This case follows a small helical protein, an 81-residue minibinder, designed to bind a PaaI family thioesterase from Bacteroidota, an enzyme family that cleaves thioester bonds. All of it is computed: the structures and the effects described are expected from a prediction model, not measured, and may not reflect real binding.

Target: MTFTPQEPGFIEMVREKISGNHFTNFIGFSIHTIDAGYIEGSLSLEQHHLQQMEFVHGGVTATVSDIVMGFAAFTLVKKGQGVVTVEMKVSYFNPGKGDTLHAIGRVVKAGSRLHFCESELWVHKGNQQTLIAKGTATMALVSSEDIKR

Starting binder: GDDSDDDNEKYERFYKKLARIAERQMKRFLKEAGGDEKAASKKMVKFMKKLYKKLKKQGLSERELRLHATYYRFYKQKSKQ

The two are predicted to dock like this:
């Protein structure tokens, strides 16, 4: 909730990471709220996001959950660090049918090597909204030199 | 979603503007302090307090005010080391 970033340029760091994240861009998820330890974004639902009964595919839900928790953790890294997911759990509460998938990711506990995160995902249809899932994750902070290997 | 897109674009313009203001002002204070980051950060804390009063009068959204508070905490922490 009240986290302090490591870099004053943390927002630009996030936006640079987004522009280079081909998978996030491919799935069509747009991040619009960035703050220290906090990410919100949305995805306009299309046919390729749906399973055969036209509900949001569980894989899409898991993917968006990972994205928002990962970027929430990334808002708290130093220059030259990245974030990798160590483990993630997604609990699916309701099927999702609607126009927009909305996701919130936040850091719950920040550490020197690990950040613990949670997410919540909602599907909006007009004025209606349904909580379809919540996630938790452990994110590891890694150096750019370690990733380059 | 025209209304939500407009709010998100406004927030994006705000966080870009705030980041530029903070960067420019910190460079200025750091030069004045001969590279002393703690001293420059103490000046940034005062600057951010004055900026908050101005921004609050302009009717900023809750998330815009929270983001300003994030920058304030950053420089406050740097000023204490």

In the starting model, the binder lays helices 1 and 3 against the target's N-terminal loop (T2 to G9), the helix after it (F10 to R15) and a nearby strand (H32 to D35). From binder helix 1, N8 and Y11 reach the target strand, with N8 on H32 and Y11 on T33 and the backbone of I34. E12 forms a salt bridge with target R15, and Y15 packs on target I11 and I34 and hydrogen-bonds to R15. From binder helix 3, R63 hydrogen-bonds to target T33, L67 packs on I11 and D35, and T70 touches P5 and F10 while hydrogen-bonding to D35. Further along, Y71 and R73 hydrogen-bond to the backbones of target P8 and F3, and F74 lies across T4, P5, E7 and P8. Each mutant below is compared with the parent, the best design so far.

The first mutant is F74Y, on binder helix 3. The predicted effect is positive, and this mutant becomes the parent. F74 packs on target T4, P5, E7 and P8; Y74 keeps all but E7. Elsewhere, the backbone of binder L67 gains a hydrogen bond to target D35. Tyrosine keeps the aromatic ring and adds a polar hydroxyl, which may suit a loop that mixes prolines with polar residues, though the contacts alone don't account for the gain.

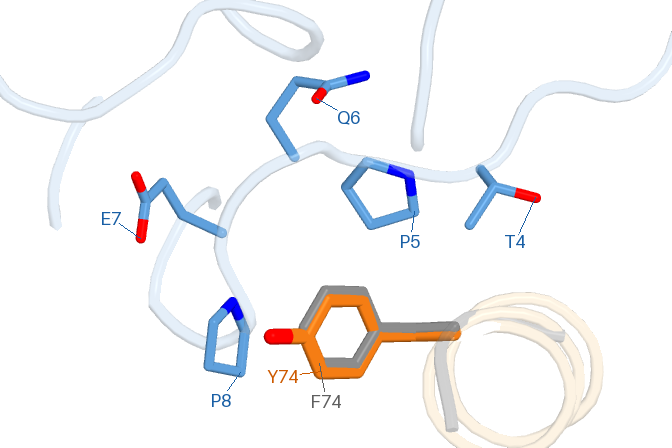
Binder F74Y beside target T4, P5, Q6, E7 and P8, with the old side chain gray, the new one orange and the target blue. Here and below, any dashes link polar atoms that lie close in one sampled model; the text goes by what most predictions agree on, which may be fewer bonds.

Next comes K16Q/L67H, pairing a swap on helix 1 with one on helix 3. The predicted effect is strongly negative, so the parent stands. In the parent, K16 lies near target R15, a like charge, while L67 packs on target I11 and D35. The mutant has no reliable predicted placement, so its new contacts can't be read. Histidine is more polar than leucine and probably a poorer partner for I11, but the two swaps aren't separated.

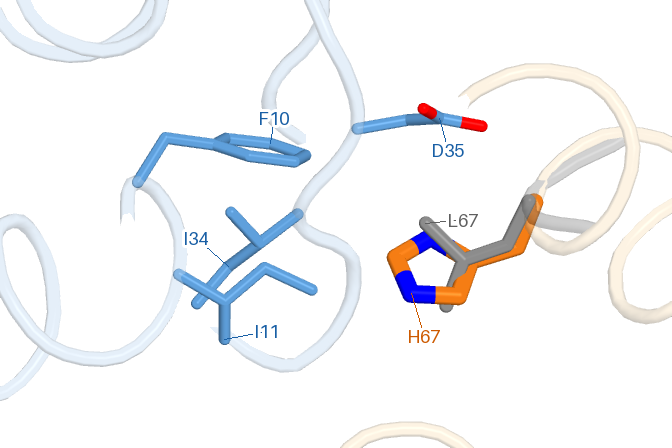
Binder L67H, laid onto the parent's pose, near target F10, I11, I34 and D35.

The mutant N8M/Y11W/R73S changes two helix 1 residues and one on helix 3. Its predicted effect is strongly negative, and the parent is kept. N8 had a hydrogen bond to target H32, Y11 one to the backbone of I34, and R73 one to the backbone of F3. Methionine can't hydrogen-bond through its side chain as asparagine does, and serine is much shorter than arginine, so lost polar contacts are a likely cause. No single swap can be blamed.

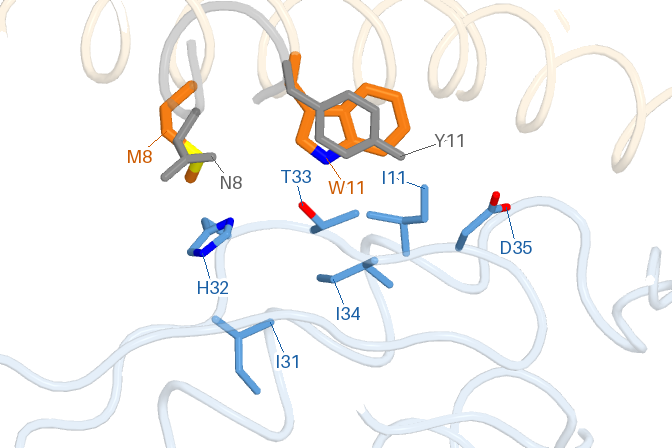
Binder N8M and Y11W near target I11, I31, H32, T33, I34 and D35.

Y11W/Y15I alters two aromatic residues of helix 1. The model expects a large negative effect, and the parent remains. Y11 packs on target T33 and hydrogen-bonds to the backbone of I34; Y15 packs on I11 and R15. Isoleucine has no aromatic ring, which may weaken the cover over I11 and R15. With no dependable pose for the mutant, the shares of the two swaps stay unknown.

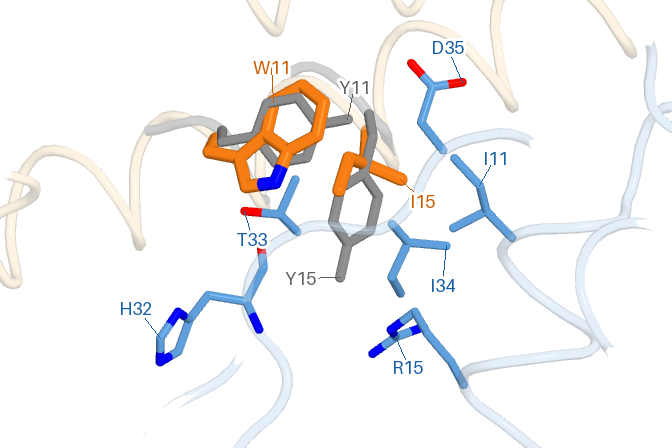
Binder Y11W and Y15I, laid onto the parent's pose, near target I11, R15, H32, T33, I34 and D35.

D2L/A19Y works at two positions where the parent makes no steady contact, D2 in the N-terminal loop and A19 on helix 1. The predicted effect is positive, and the mutant becomes the parent. L2 now packs on target T100, H102 and H124, and Y19 on P8 and G9. Binder Y71 also gains packing on P8, while Y15 loses its packing on R15, and D3 comes near the like charge of target E40. The larger, less polar side chains plausibly help by covering more of the target, though their separate shares are unknown.

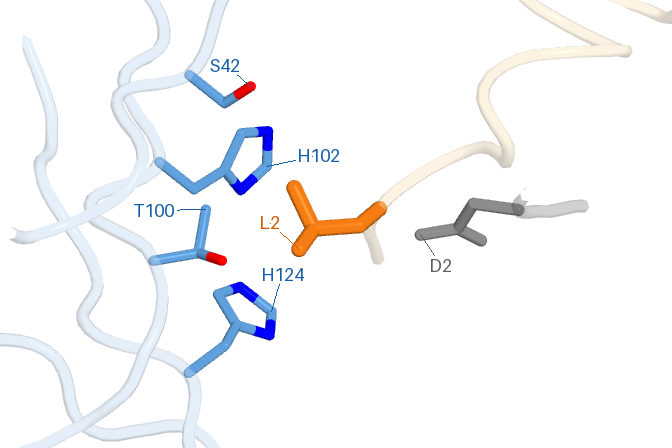
Binder D2L beside target S42, T100, H102 and H124, with the old binder laid onto the new pose.

Y71V/R73F/Y74N replaces three neighbors on helix 3. The predicted effect is strongly negative; the parent is unchanged. Y71 hydrogen-bonds to the backbone of target P8 and packs on P8 and F10, R73 packs on T2 and hydrogen-bonds to the backbone of F3, and Y74 packs on T4, P5 and P8. Neither valine nor phenylalanine can hydrogen-bond through its side chain, so those links must go. The mutant's own placement is too uncertain to show more.

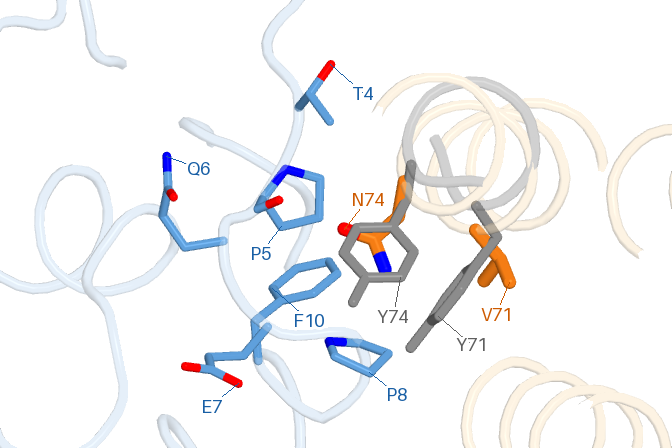
Binder Y71V and Y74N, laid onto the parent's pose, near target T4, P5, Q6, E7, P8 and F10.

L2F/R63K pairs the N-terminal loop with the start of helix 3. The predicted effect is neutral, and the parent is retained. F2 holds the contacts of L2 with target T100, H102 and H124 and adds S42. K63 hydrogen-bonds to target T33 just as R63 did. Both swaps preserve the character of the side chain, greasy at 2 and positively charged at 63, which fits the lack of change.

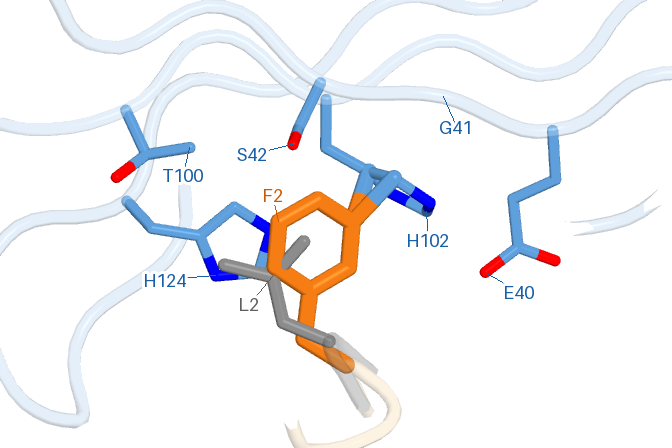
Binder L2F near target E40, G41, S42, T100, H102 and H124.

D3P/Y15W/R63K combines a loop swap, a helix 1 swap and the same lysine at 63. The predicted effect is positive, and this mutant becomes the parent. P3 has only a marginal contact with target E40 and H102, but the like charge beside E40 is gone. W15 packs on target I11 and E12, giving up the hydrogen bond of Y15 to R15, while binder E12 now forms a salt bridge with R15. K63 keeps its bond to T33, and Y74 gains packing on E7. Relieved repulsion at 3 and a larger aromatic at 15 are both plausible contributors, but they aren't isolated.

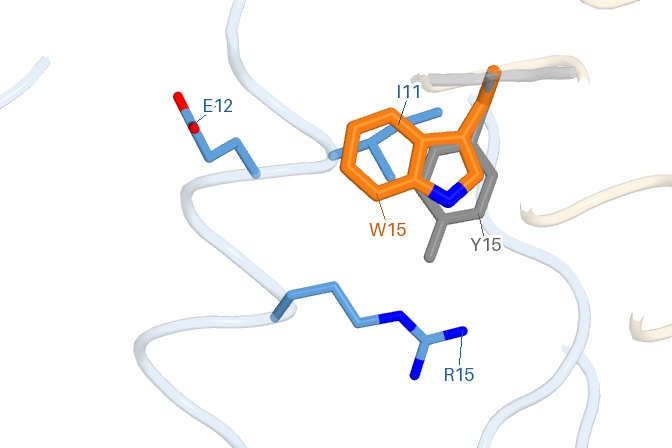
Binder Y15W beside target I11, E12 and R15.

L2D/T70Y/R73V spans the N-terminal loop and helix 3. The predicted effect is strongly negative, and the parent carries on. L2 packs on target T100, H102 and H124; T70 packs on P5 and F10 and hydrogen-bonds to D35; R73 packs on T2 and bonds to the backbone of F3. Valine can't replace arginine's side-chain hydrogen bond, and tyrosine is far bulkier than threonine. Either could contribute, but no trustworthy pose shows which does.

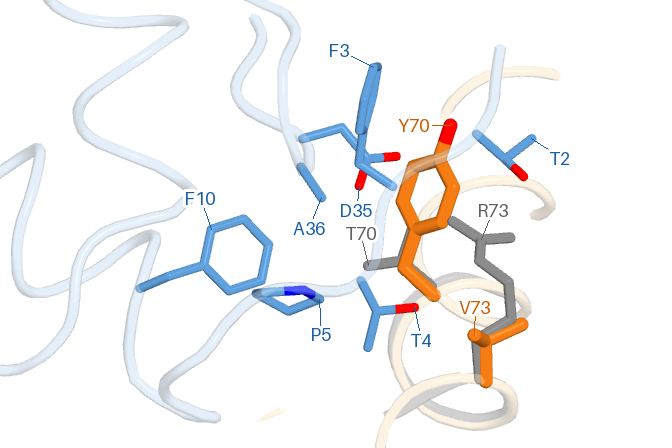
Binder T70Y and R73V, laid onto the parent's pose, near target T2, F3, T4, P5, F10, D35 and A36.

P3A/Y11L/Y74H touches the loop, helix 1 and helix 3. A large negative effect is predicted, and the parent holds its place. P3 had little contact to lose. Y11, though, packs on target T33 and hydrogen-bonds to the backbone of I34, and Y74 packs on P5, E7 and P8. Leucine has no hydroxyl, so the link to I34 can't survive at 11, a probable part of the loss. The mutant's pose is unresolved.

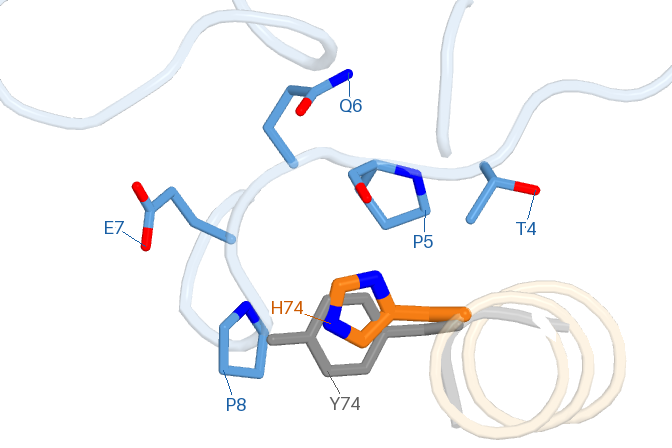
Binder Y74H, laid onto the parent's pose, near target T4, P5, Q6, E7 and P8.

R66M/L67E changes adjacent residues on helix 3. The predicted effect is strongly negative, and the parent stays. M66 packs on target D35, which R66 hardly met, and K63 gains packing on T33. L67, however, gives up its packing on I11 and its backbone hydrogen bond to D35, and E67 sits near D35 with the same negative charge. That repulsion is a likely reason for the loss, although binder Y71 also loses F10.

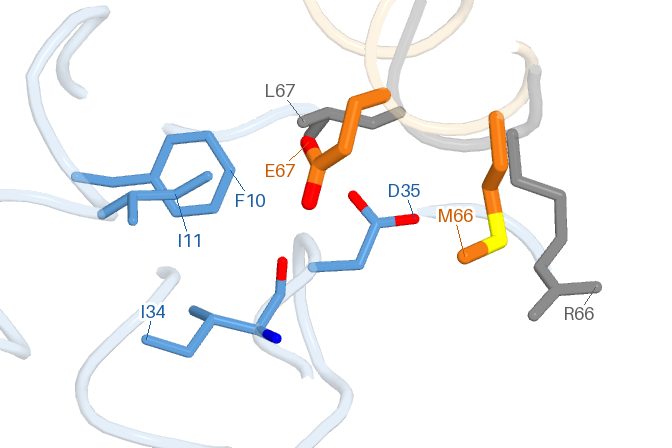
Binder R66M and L67E near target F10, I11, I34 and D35.

L67Y/R73H changes two helix 3 contacts. The effect is again predicted to be strongly negative, with no change of parent. L67 packs on target I11 and hydrogen-bonds to D35 through its backbone; R73 packs on T2 and bonds to the backbone of F3. Tyrosine is larger and more polar than leucine, and histidine is shorter than arginine, so either may fit poorly. The model settles on no clear placement, leaving the cause open.

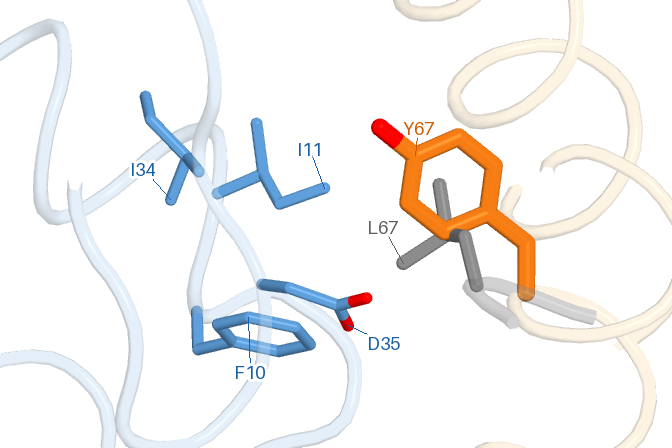
Binder L67Y near target F10, I11, I34 and D35.

E23M/R24K/S41G falls on helix 1 and helix 2, at positions without steady target contact. The predicted effect is neutral, and the parent is kept. M23 gains packing on target P8, while K24 and G41 still touch nothing steadily. Binder Y74 loses its contact with target E7. The small gain and small loss may offset each other.

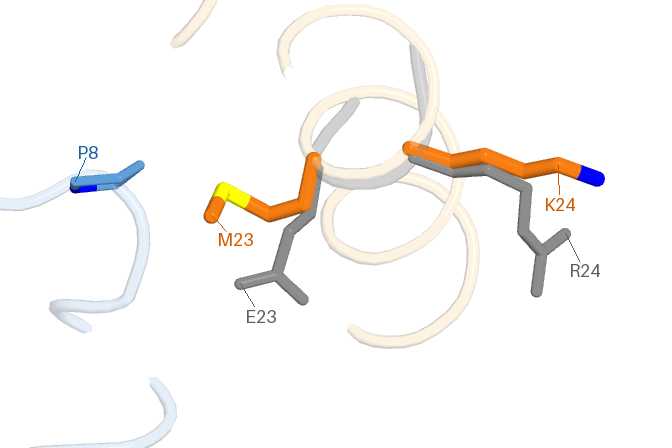
Binder E23M and R24K near target P8.

E12A/L67I joins a helix 1 swap to one on helix 3. The predicted effect is negative, plainly but not drastically, and the parent remains. A12 loses the salt bridge that E12 makes with target R15. I67 keeps the packing on I11 and the backbone hydrogen bond to D35, and adds packing on F10 and D35. The lost charge pair is the visible deficit, so it is the likelier cause, though the swaps weren't tried apart.

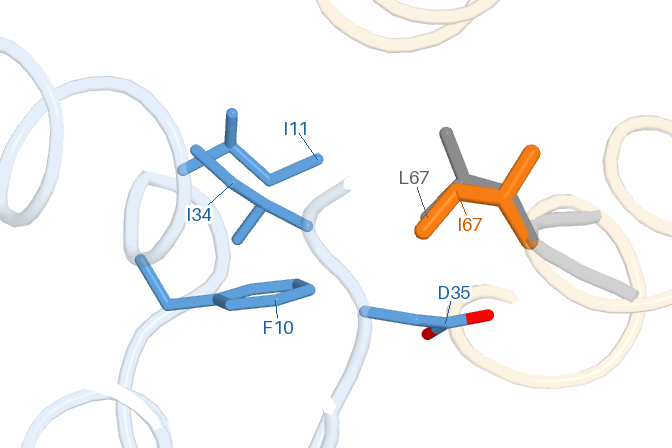
Binder L67I near target F10, I11, I34 and D35.

Y11F/W15E/R66L makes two swaps on helix 1 and one on helix 3. The predicted effect is strongly negative, and the parent is unchanged. F11 packs on target I11 but loses T33 and the hydrogen bond to the backbone of I34, as expected without a hydroxyl. E15 gains a salt bridge with target R15 yet sits near the like charge of E12. L66 has no steady contact. The whole pose shifts, and binder L2 and N8 lose packing, so the damage can't be pinned to one residue.

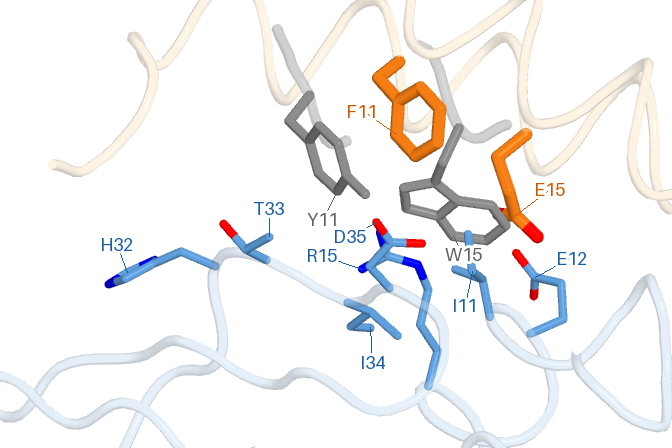
Binder Y11F and W15E near target I11, E12, R15, H32, T33, I34 and D35.

Y19L/R73Y pairs helix 1 with helix 3. A strongly negative effect is predicted, and the parent stands. Y19 packs on target P8 and G9, and R73 packs on T2 and hydrogen-bonds to the backbone of F3. Leucine lacks an aromatic ring and tyrosine lacks arginine's positive charge, so both contacts may suffer. Without a firm pose, the balance between them is unknown.

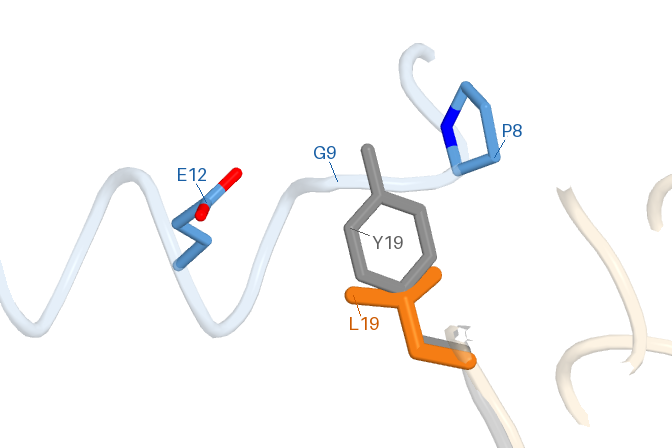
Binder Y19L, laid onto the parent's pose, near target P8, G9 and E12.

L2H/L67Y/Q77F covers the loop and two helix 3 positions. The predicted effect is strongly negative, and the parent is retained. H2 makes only a slight contact with target T100, losing H102 and H124. Y67 packs on I11 and D35, but the backbone hydrogen bond to D35 disappears. F77 stays on T4, as Q77 was. Binder Y11 also loses T33 and I34, and Y71 loses F10. Histidine's greater polarity may explain the weaker hold at 2, but the losses are widespread.

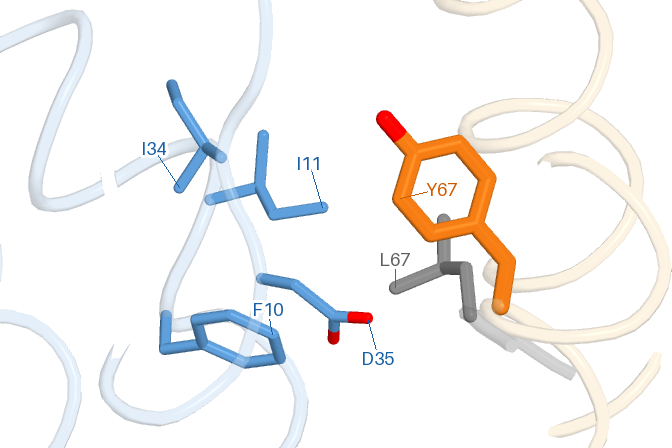
Binder L67Y near target F10, I11, I34 and D35.

E12L/L67R is split between helix 1 and helix 3. The predicted effect is strongly negative, and the parent is kept. E12 forms the salt bridge with target R15, which uncharged leucine can't make. L67 packs on I11, where a charged arginine is probably a poor substitute. The mutant's pose is uncertain, and the two swaps can't be told apart.

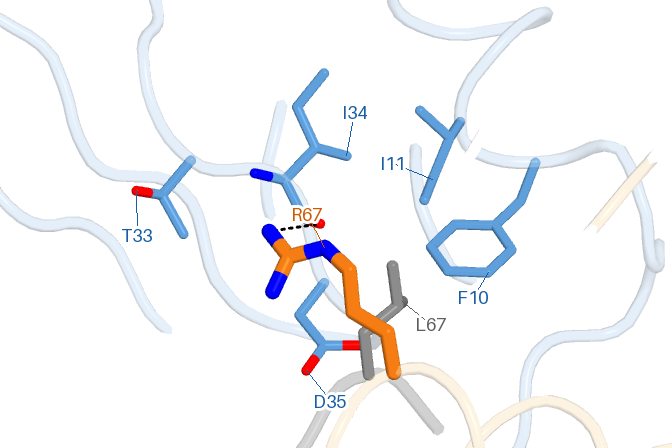
Binder L67R near target F10, I11, T33, I34 and D35.

The parent at this point, D2L/D3P/Y15W/A19Y/R63K/F74Y relative to the start, is the best design overall, with a large predicted gain over the starting binder.

Final binder: GLPSDDDNEKYERFWKKLYRIAERQMKRFLKEAGGDEKAASKKMVKFMKKLYKKLKKQGLSEKELRLHATYYRYYKQKSKQ

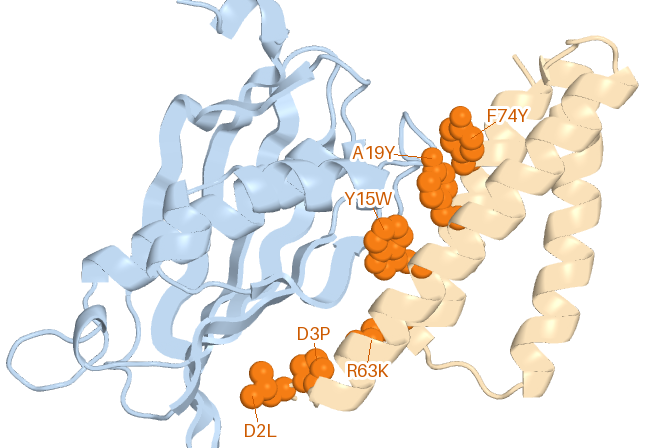
The whole final complex, target pale blue and binder pale orange, with side chains that differ from the start as orange spheres.

The predictions favor a binder that matches each patch of this target in kind. Near target T100, H102 and H124, position 2 wants a greasy side chain: leucine and phenylalanine do about equally well, while mutants with aspartate or histidine there fare badly. At position 3, it seems wise to avoid a negative charge near target E40. On helix 1, Y11 is best left alone, since every mutant with tryptophan, leucine or phenylalanine there is expected to be much weaker, always alongside other swaps. E12 should stay acidic to pair with target R15. Position 15 favors a large aromatic over target I11, and tyrosine at 19 covers P8 and G9.

On helix 3, a positive charge at 63 serves target T33, as arginine or lysine. Position 67 calls for leucine against I11: histidine, glutamate, tyrosine and arginine all appear in strongly negative mutants, and isoleucine in a milder one that also lost E12. T70 and Y71 hold contacts with F10 and the loop, and are best kept on the limited evidence here. R73 deserves the same care, because five different replacements all sit in strongly negative mutants, though never alone. Position 74 favors tyrosine, the one swap here tested by itself, over phenylalanine; mutants with asparagine or histidine there do poorly. Most other lessons rest on combined swaps, so they are leanings to test, not rules.